The target was the UPF0125 protein JI745_26035 from Burkholderiales.

Target sequence: MANAEPLAIELAYSPKPGKVERWALRLPAGSRVEDAILQSGVLTVHPELVLETLSVGVWGALRALDHPLRDRDRVEVYRPLKVDPKEARRLRYRSHRAKQAR

Starting nanobody, numbered sequentially along the chain: QVQLVETGGGLVQAGGSLRLSCAASGNTSNILLMGWFRQAPGKQRELVAAILSNGRILYADSVKGRFTISRDNTKGSVYLQMNSLKPEDTAVYYCAAIARISPYHMERYWGRGTQVTVSS

The predicted pose of the binder on its target:
């Protein structure tokens, strides 16, 4: 059978504020969010990622790891929280207000 | 649900060789990738070598040409052949695996580590 066109996927991860790492991936048709994560090598480069609490988005919308990808999707891996969730929300709220004031 | 046990560590003179083995047990059918990390005292744990989900192999620059990762797909074991060892390779070496535990979650498993000491 003829092969389906591969998907052109971008994966992004910000290991700290102000730094973003990006990978351009070509994945088989039918690939899912987890395939982008695993094939990028982001989990091997960043062993500190806490997979049980990992949040992943596609074009800014949170998605399950088995979510199917479409051509030109952008997969976003978010940092795991180092503080309790209440403290993390407080820090994001302060940052959000600072952006709005500008 | 996945247990990892490293063997093969020890004391060796600079220029020598060691072969590390990692045996996986438990629900090994859900393992998506495996690799080796190391941690020297006072340093962060760092990648040594990994086999990615697509079969690609990654090596840290500091070990390329000296270390070789391999996998026995029938046993689900991973190996690290370490040649031309240097004192700076001294560290605890950890086997790591990533496994799918549900449609929504993956989990990382670590072995307890095996000490590799390279004397000058």
């Amino acid at each position: 059978m003829a092969n389906a066109e591969p998907l052109a996927i971008e994966l992004a991860y910000s290991p700290k504020p102000g730094k973003v790492e990006r990978w351009a991936l070509r994945l088989p048709a039918g690939s899912r969010v987890e395939d982008a994560i695993l094939q990028s090598g982001v989990l091997t480069v960043h062993p500190e990622l806490v997979l049980e609490t990992l949040s992943v988005g596609v074009w800014g919308a949170l998605r399950a790891l088995d979510h199917p990808l479409r051509d030109r999707d952008r997969v976003e891996v978010y940092r795991p929280l180092k503080v309790d969730p209440k403290e993390a929300r407080r820090l994001r709220y302060r940052s959000h207000r600072a952006k709005q004031a500008r | 649900q996945v247990q990892l046990v490293e063997t093969g560590g020890g004391l060796v003179q600079a220029g020598g060789s060691l072969r590390l083995s990692c045996a996986a047990s438990g629900n090994t059918s859900n393992i998506l990738l495996m690799g080796w990390f190391r941690q020297a005292p006072g340093k962060q744990r760092e990648l040594v070598a990994a086999i990615l989900s697509n079969g690609r192999i990654l090596y840290a620059d500091s070990v390329k040409g000296r270390f070789t990762i391999s996998r026995d797909n029938t046993k689900g074991s991973v190996y690290l052949q370490m040649n031309s060892l240097k004192p700076e390779d001294t560290a605890v070496y950890y086997c790591a695996a990533i496994a799918r535990i549900s449609p929504y979650h993956m989990e990382r498993y670590w072995g307890r580590g095996t000490q590799v000491t390279v004397s000058s």

However plausible they seem, all structures and binding effects described here were computed, not measured.

## Trial 1: positions 56 and 100

Changing binder arginine 56 to tyrosine and arginine 100 to lysine was predicted to strengthen binding greatly. Tyr56 rested against target Gln39, which the arginine had only grazed. In CDR3, Lys100 kept the salt bridge to target Glu34, gained contact with Leu65 and no longer crowded the target's positive Arg32. Less repulsion may have helped, although neither change was tested alone. This variant became the current lead.

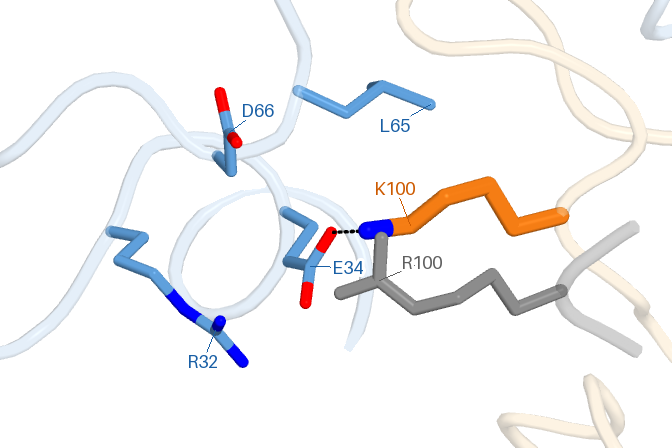
Arginine 100 (gray) to lysine (orange), with target Arg32, Glu34, Leu65 and Asp66 (blue). Only one of the repeated predictions is pictured each time, with dashes for its possible hydrogen bonds; the discussion ignores those that don't recur across predictions.

## Trial 2: positions 54, 56 and 103

Asparagine 54 to threonine, tyrosine 56 to serine and proline 103 to aspartate likely made a far poorer binder than the current lead. No reliable complex emerged. Pro103 had formed a backbone hydrogen bond with target Leu65, so an aspartate there might have been repelled by the neighboring Asp66.

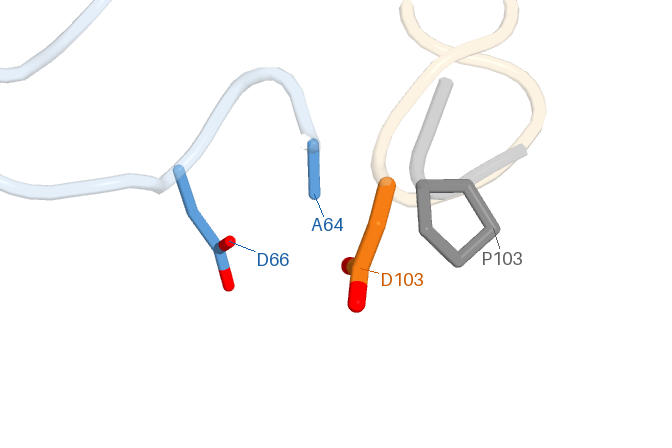
Proline 103 to aspartate, overlaid on the earlier pose beside target Ala64 and Asp66.

## Trial 3: positions 56, 98 and 103

Tyrosine 56 to proline, isoleucine 98 to tyrosine and proline 103 to aspartate left the predicted hold on the target much looser. The binder could not be placed with confidence. Ile98 had nestled among target Leu38, Leu43 and Leu51, where a large ring with a polar tip may have fitted badly, but any of the changes could have been responsible.

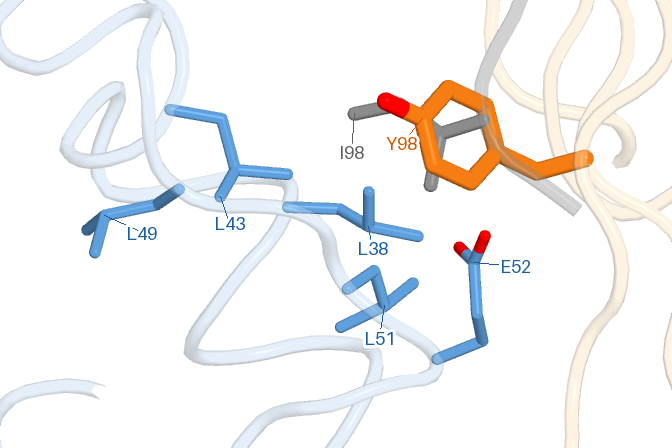
Isoleucine 98 to tyrosine, with target Leu38, Leu43 and Leu51.

## Trial 4: position 108

Here arginine 108 to phenylalanine sharply lowered predicted binding. Arg108 had hydrogen-bonded to the backbone of target Leu43, His46 and Pro47. The ring touched Leu43 and Val50 but could donate no such bonds, which probably explained much of the loss. Binder Ile98 and Met106 also lost contact with target Leu51, as did binder His105 with target Glu52.

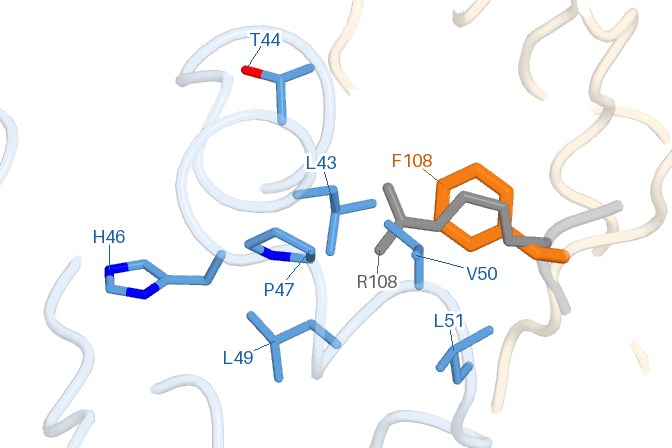
Arginine 108 to phenylalanine, with target Leu43, His46, Pro47 and Val50.

## Trial 5: position 52

Carrying leucine 52 to glycine, the binder was expected to attach less firmly. This CDR2 leucine had lain against Leu38 and Gln39 on a target helix, whereas glycine made no lasting contact. Removing the side chain presumably gave up useful nonpolar packing.

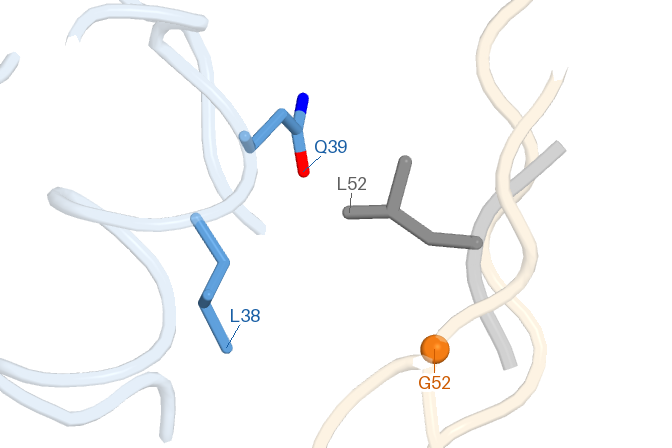
Leucine 52 to glycine, with target Leu38 and Gln39.

## Trial 6: position 106

The prediction was that methionine 106 to phenylalanine strengthened binding. Phe106 kept the contacts with target Glu34, Leu38, Leu51 and Leu65 and the backbone hydrogen bond to Glu52, while also reaching Ile37 and Leu43. The broad, rigid ring apparently filled this mostly hydrophobic pocket more completely. The variant became the current lead.

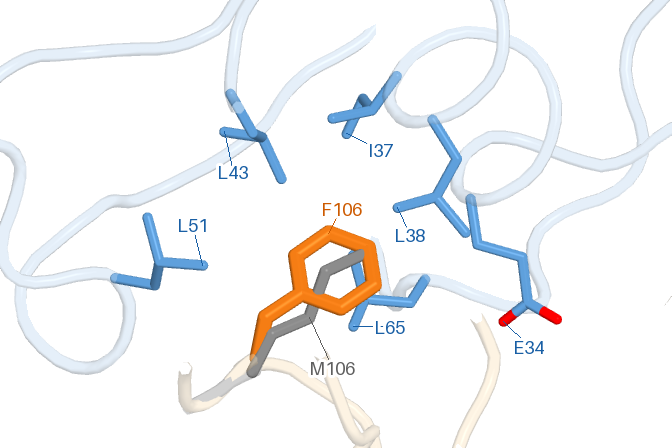
Methionine 106 to phenylalanine, among target Ile37, Leu38, Leu43, Leu51 and Leu65.

## Trial 7: positions 56 and 108

Tyrosine 56 to asparagine with arginine 108 to isoleucine gave a far poorer predicted binder than the current lead. There was no dependable structure to inspect. However, isoleucine could not replace the hydrogen bonds from Arg108 to the target backbone, and trial 4 made that loss the likelier cause.

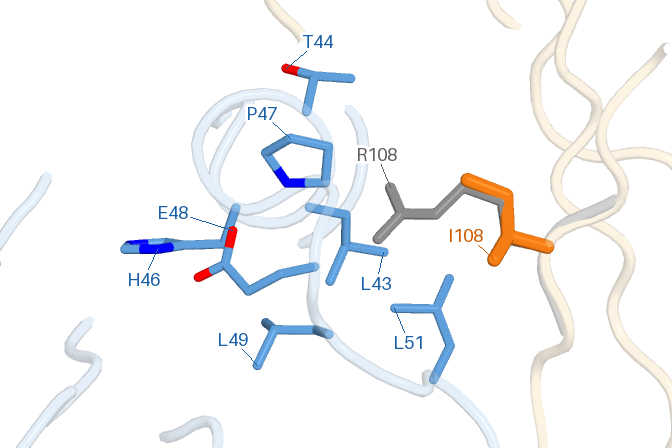
Arginine 108 to isoleucine, overlaid on the earlier pose near target Leu43, His46, Pro47 and Leu49.

## Trial 8: positions 103 and 107

Proline 103 to glutamate and glutamate 107 to aspartate left the modelled grip far looser. No convincing binding mode was found. Position 107, previously close to target Glu52, stayed negative, while position 103 added an acid that might have repelled target Asp66.

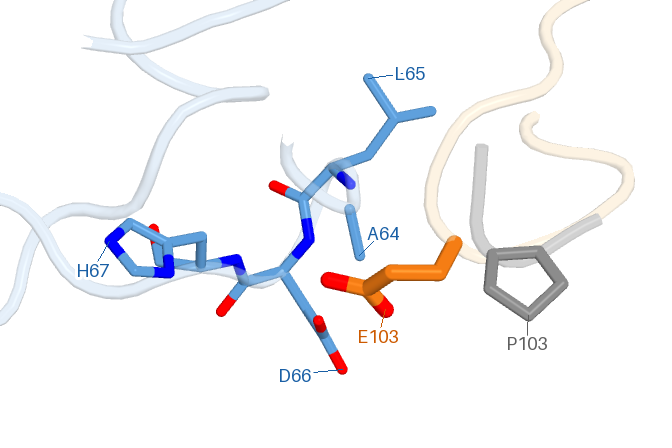
Proline 103 to glutamate, overlaid on the earlier pose near target Ala64, Leu65 and Asp66.

## Trial 9: positions 32, 54 and 107

Here leucine 32 to arginine, asparagine 54 to threonine and glutamate 107 to arginine raised predicted binding. Binder Arg32, in CDR1, retained contact with target Leu38 and added a salt bridge to Glu34. Binder Arg107 turned a like-charge encounter with target Glu52 into another salt bridge, while Thr54 only brushed target Asp35. Better charge matching was a plausible explanation, though the contributions were not separated. All three changes entered the current lead.

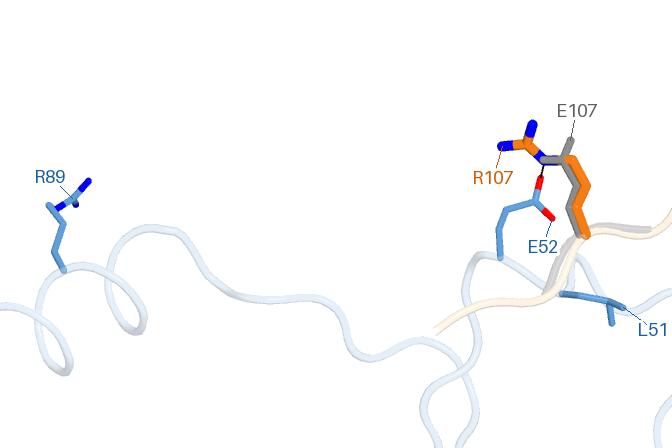
Glutamate 107 to arginine, with target Leu51, Glu52 and Arg89.

## Trial 10: position 56

Carrying tyrosine 56 to glycine, the binder was expected to attach about as firmly as before. The contact with target Gln39 disappeared, so it apparently contributed little, hinting that Lys100 had mattered more in trial 1. The current lead kept Tyr56.

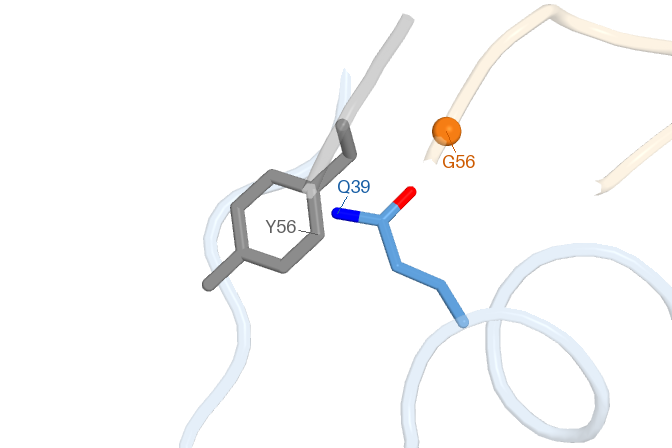
Tyrosine 56 to glycine, with target Gln39.

## Trial 11: positions 58 and 106

Leucine 58 to valine with phenylalanine 106 to proline was predicted to weaken binding severely. No trustworthy complex resulted. Leu58 had only skimmed the target, so suspicion fell on Pro106, which lacked both the aromatic ring for the pocket and a backbone NH for pairing with target Glu52.

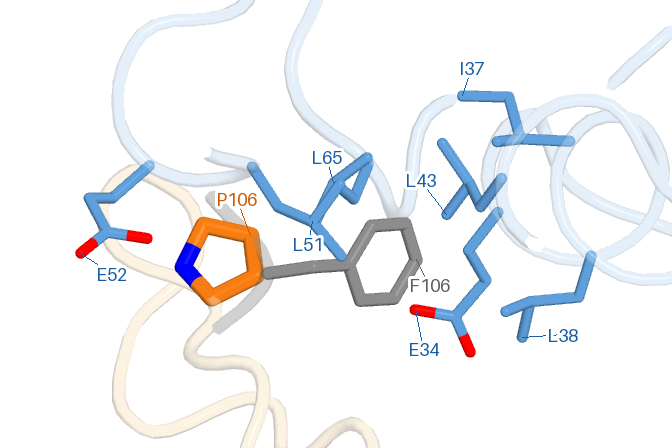
Phenylalanine 106 to proline, overlaid on the earlier pose among target Leu38, Leu51, Glu52 and Leu65.

## Trial 12: positions 102 and 104

Serine 102 to threonine and tyrosine 104 to phenylalanine gave a binder predicted to be on par with the current lead, which was retained. Position 102 still only grazed target Leu65, and the ring at 104 still lay against target Arg63 and Ala64, suggesting that the tyrosine hydroxyl was dispensable.

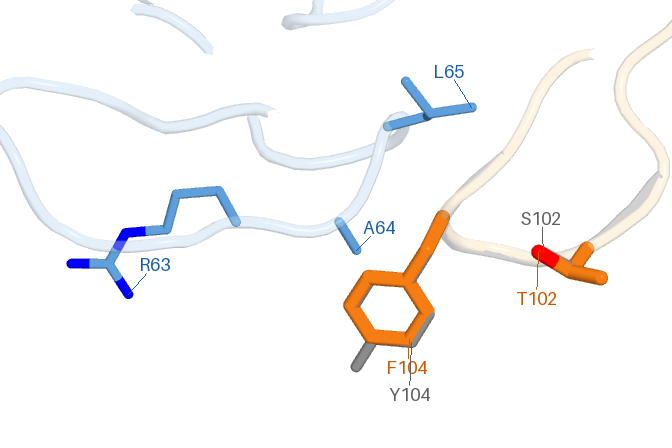
Serine 102 to threonine and tyrosine 104 to phenylalanine, with target Arg63, Ala64 and Leu65.

## Trial 13: positions 107 and 108

Arginine 107 to tyrosine and arginine 108 to isoleucine left the computed hold much looser. The salt bridge to target Glu52 vanished, along with the hydrogen bonds to the backbone of Leu43, His46, Pro47 and Leu49. The binder shifted and picked up contacts with target Val50 and Leu54, which seemingly could not compensate.

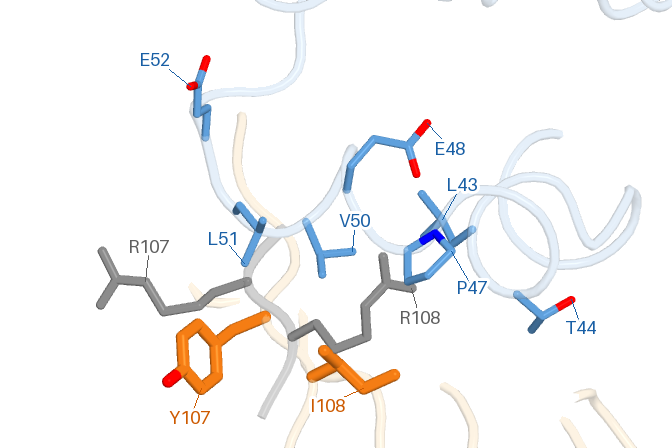
Arginine 107 to tyrosine and arginine 108 to isoleucine, with target Leu43, Pro47, Val50 and Glu52.

## Trial 14: position 103

Here proline 103 to serine kept predicted binding steady, and the current lead stood. The backbone hydrogen bond to target Leu65 survived. Proline itself therefore seemed unnecessary, and the earlier losses involving this position more likely arose from the acidic replacements or their accompanying changes.

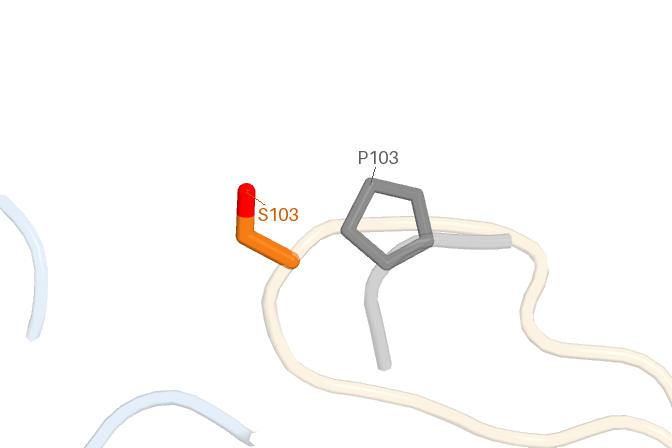
Proline 103 to serine, with no target residue near enough to draw.

## Trial 15: positions 33, 52 and 105

Carrying leucine 33 to histidine, leucine 52 to tyrosine and histidine 105 to tyrosine, the binder was expected to attach far less firmly. Both leucines had touched target Leu38, and His105 had hydrogen-bonded to the backbone of target Glu52. The new rings may have disturbed these contacts, but without a reliable structure the cause remained open.

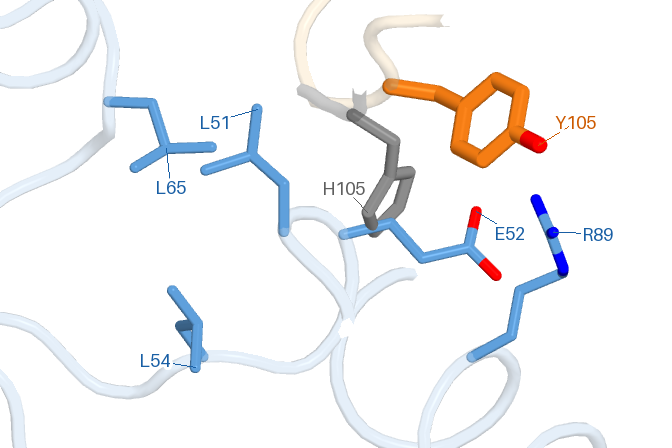
Histidine 105 to tyrosine, with target Leu51, Glu52 and Leu54.

## Trial 16: position 56

Tyrosine 56 to glutamine was predicted to leave binding essentially unchanged. Gln56 still met target Gln39, although binder Leu33 lost contact with target Leu38. Position 56 again appeared tolerant, and the change was not kept.

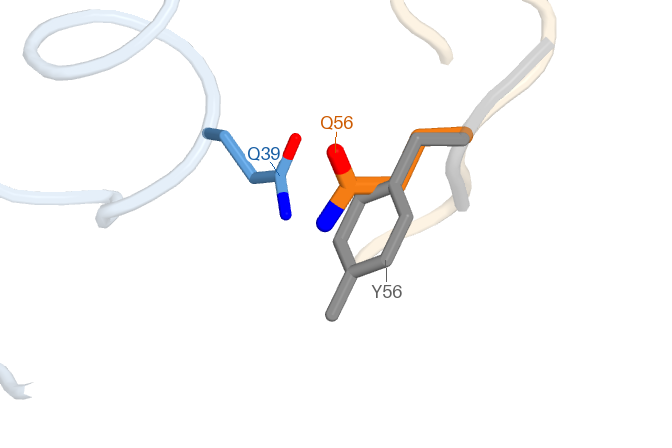
Tyrosine 56 to glutamine, with target Gln39.

## Trial 17: positions 32 and 106

Arginine 32 to tyrosine and phenylalanine 106 to tyrosine in the binder gave far poorer predicted binding than the current lead. No pose could be assigned with confidence. The first change removed the charge that paired with target Glu34, and the second may have forced a hydroxyl into the hydrophobic pocket. Either could have been costly.

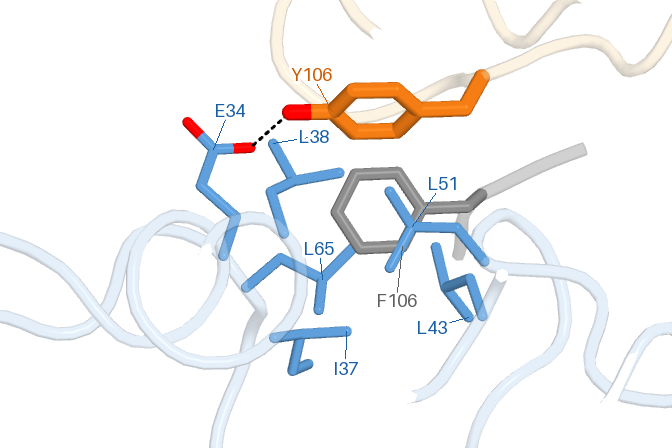
Phenylalanine 106 to tyrosine, among target Glu34, Ile37, Leu38, Leu43, Leu51 and Leu65.

## Trial 18: position 58

Leucine 58 to phenylalanine left the predicted hold about as it was. The ring settled against target Gln39, Ser40 and Gly41, a stretch the leucine had scarcely reached, while binder Leu33 lost contact with target Leu38. Covering this rather polar surface apparently brought no net gain, and Leu58 stayed.

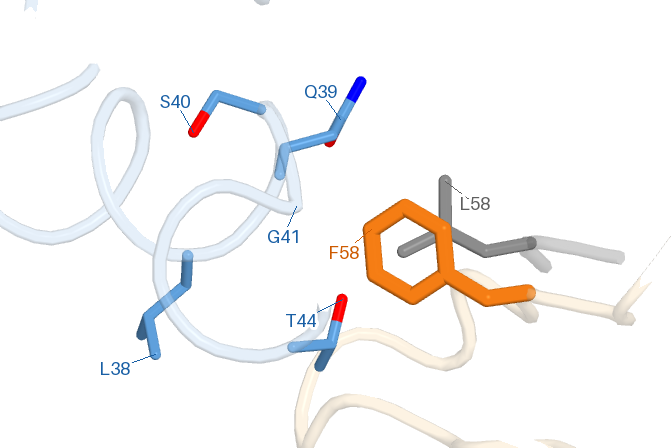
Leucine 58 to phenylalanine, with target Gln39, Ser40 and Gly41.

## Trial 19: positions 52 and 56

Here leucine 52 to alanine and tyrosine 56 to isoleucine lowered predicted binding. The binder sat differently, with Ile56 against target Asp35 and Gln39 and Ala52 hardly reaching target Asp35 and Leu38. Given trial 5 and the tolerance of position 56, shortening Leu52 was the likelier cause.

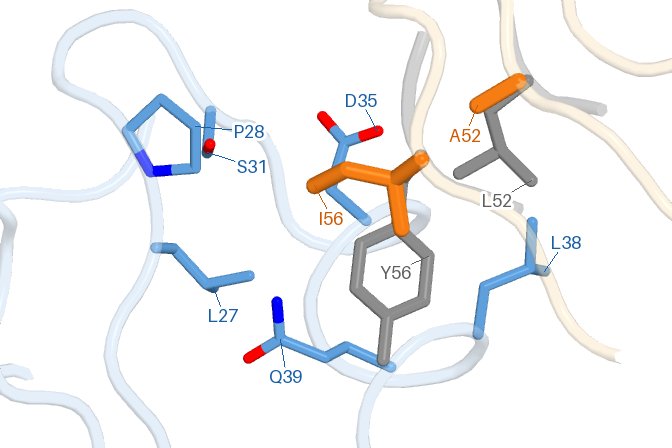
Leucine 52 to alanine and tyrosine 56 to isoleucine, with the old binder overlaid on the new pose near target Asp35, Leu38 and Gln39.

## The final design

The best design was that of trial 9, which included the changes from trials 1 and 6 and was predicted to bind far better than the starting nanobody.

Final sequence: QVQLVETGGGLVQAGGSLRLSCAASGNTSNIRLMGWFRQAPGKQRELVAAILSTGYILYADSVKGRFTISRDNTKGSVYLQMNSLKPEDTAVYYCAAIAKISPYHFRRYWGRGTQVTVSS

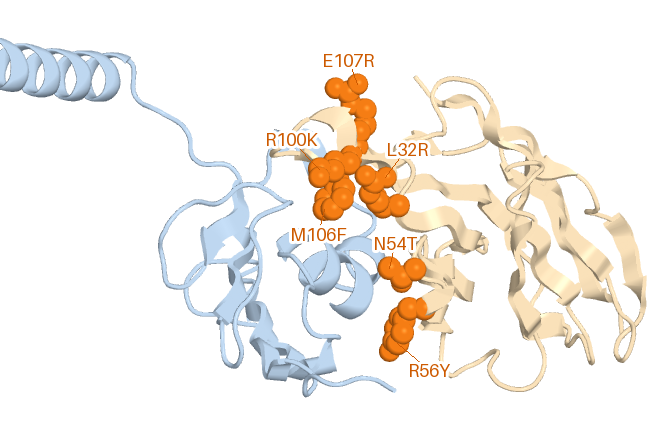
The final complex, with the target pale blue, the binder pale orange and the changed side chains as orange spheres.

The predictions favored an interface carried mainly by CDR3. Phenylalanine at 106 filled the target's leucine-rich pocket, supported by aliphatic side chains at binder positions 52 and 98, while arginine at 108 donated hydrogen bonds to the target backbone between Leu43 and Leu49. Positive side chains at binder positions 32, 100 and 107 complemented target Glu34 and Glu52, although each arrived alongside other changes. Binder positions 56, 58, 102, 103 and 104 tolerated some uncharged replacements.

The clearest things to avoid in the binder were replacing Arg108 and shrinking Leu52. Combined changes also argued, less directly, against an acid at 103, tyrosine at 98, and proline or tyrosine at 106.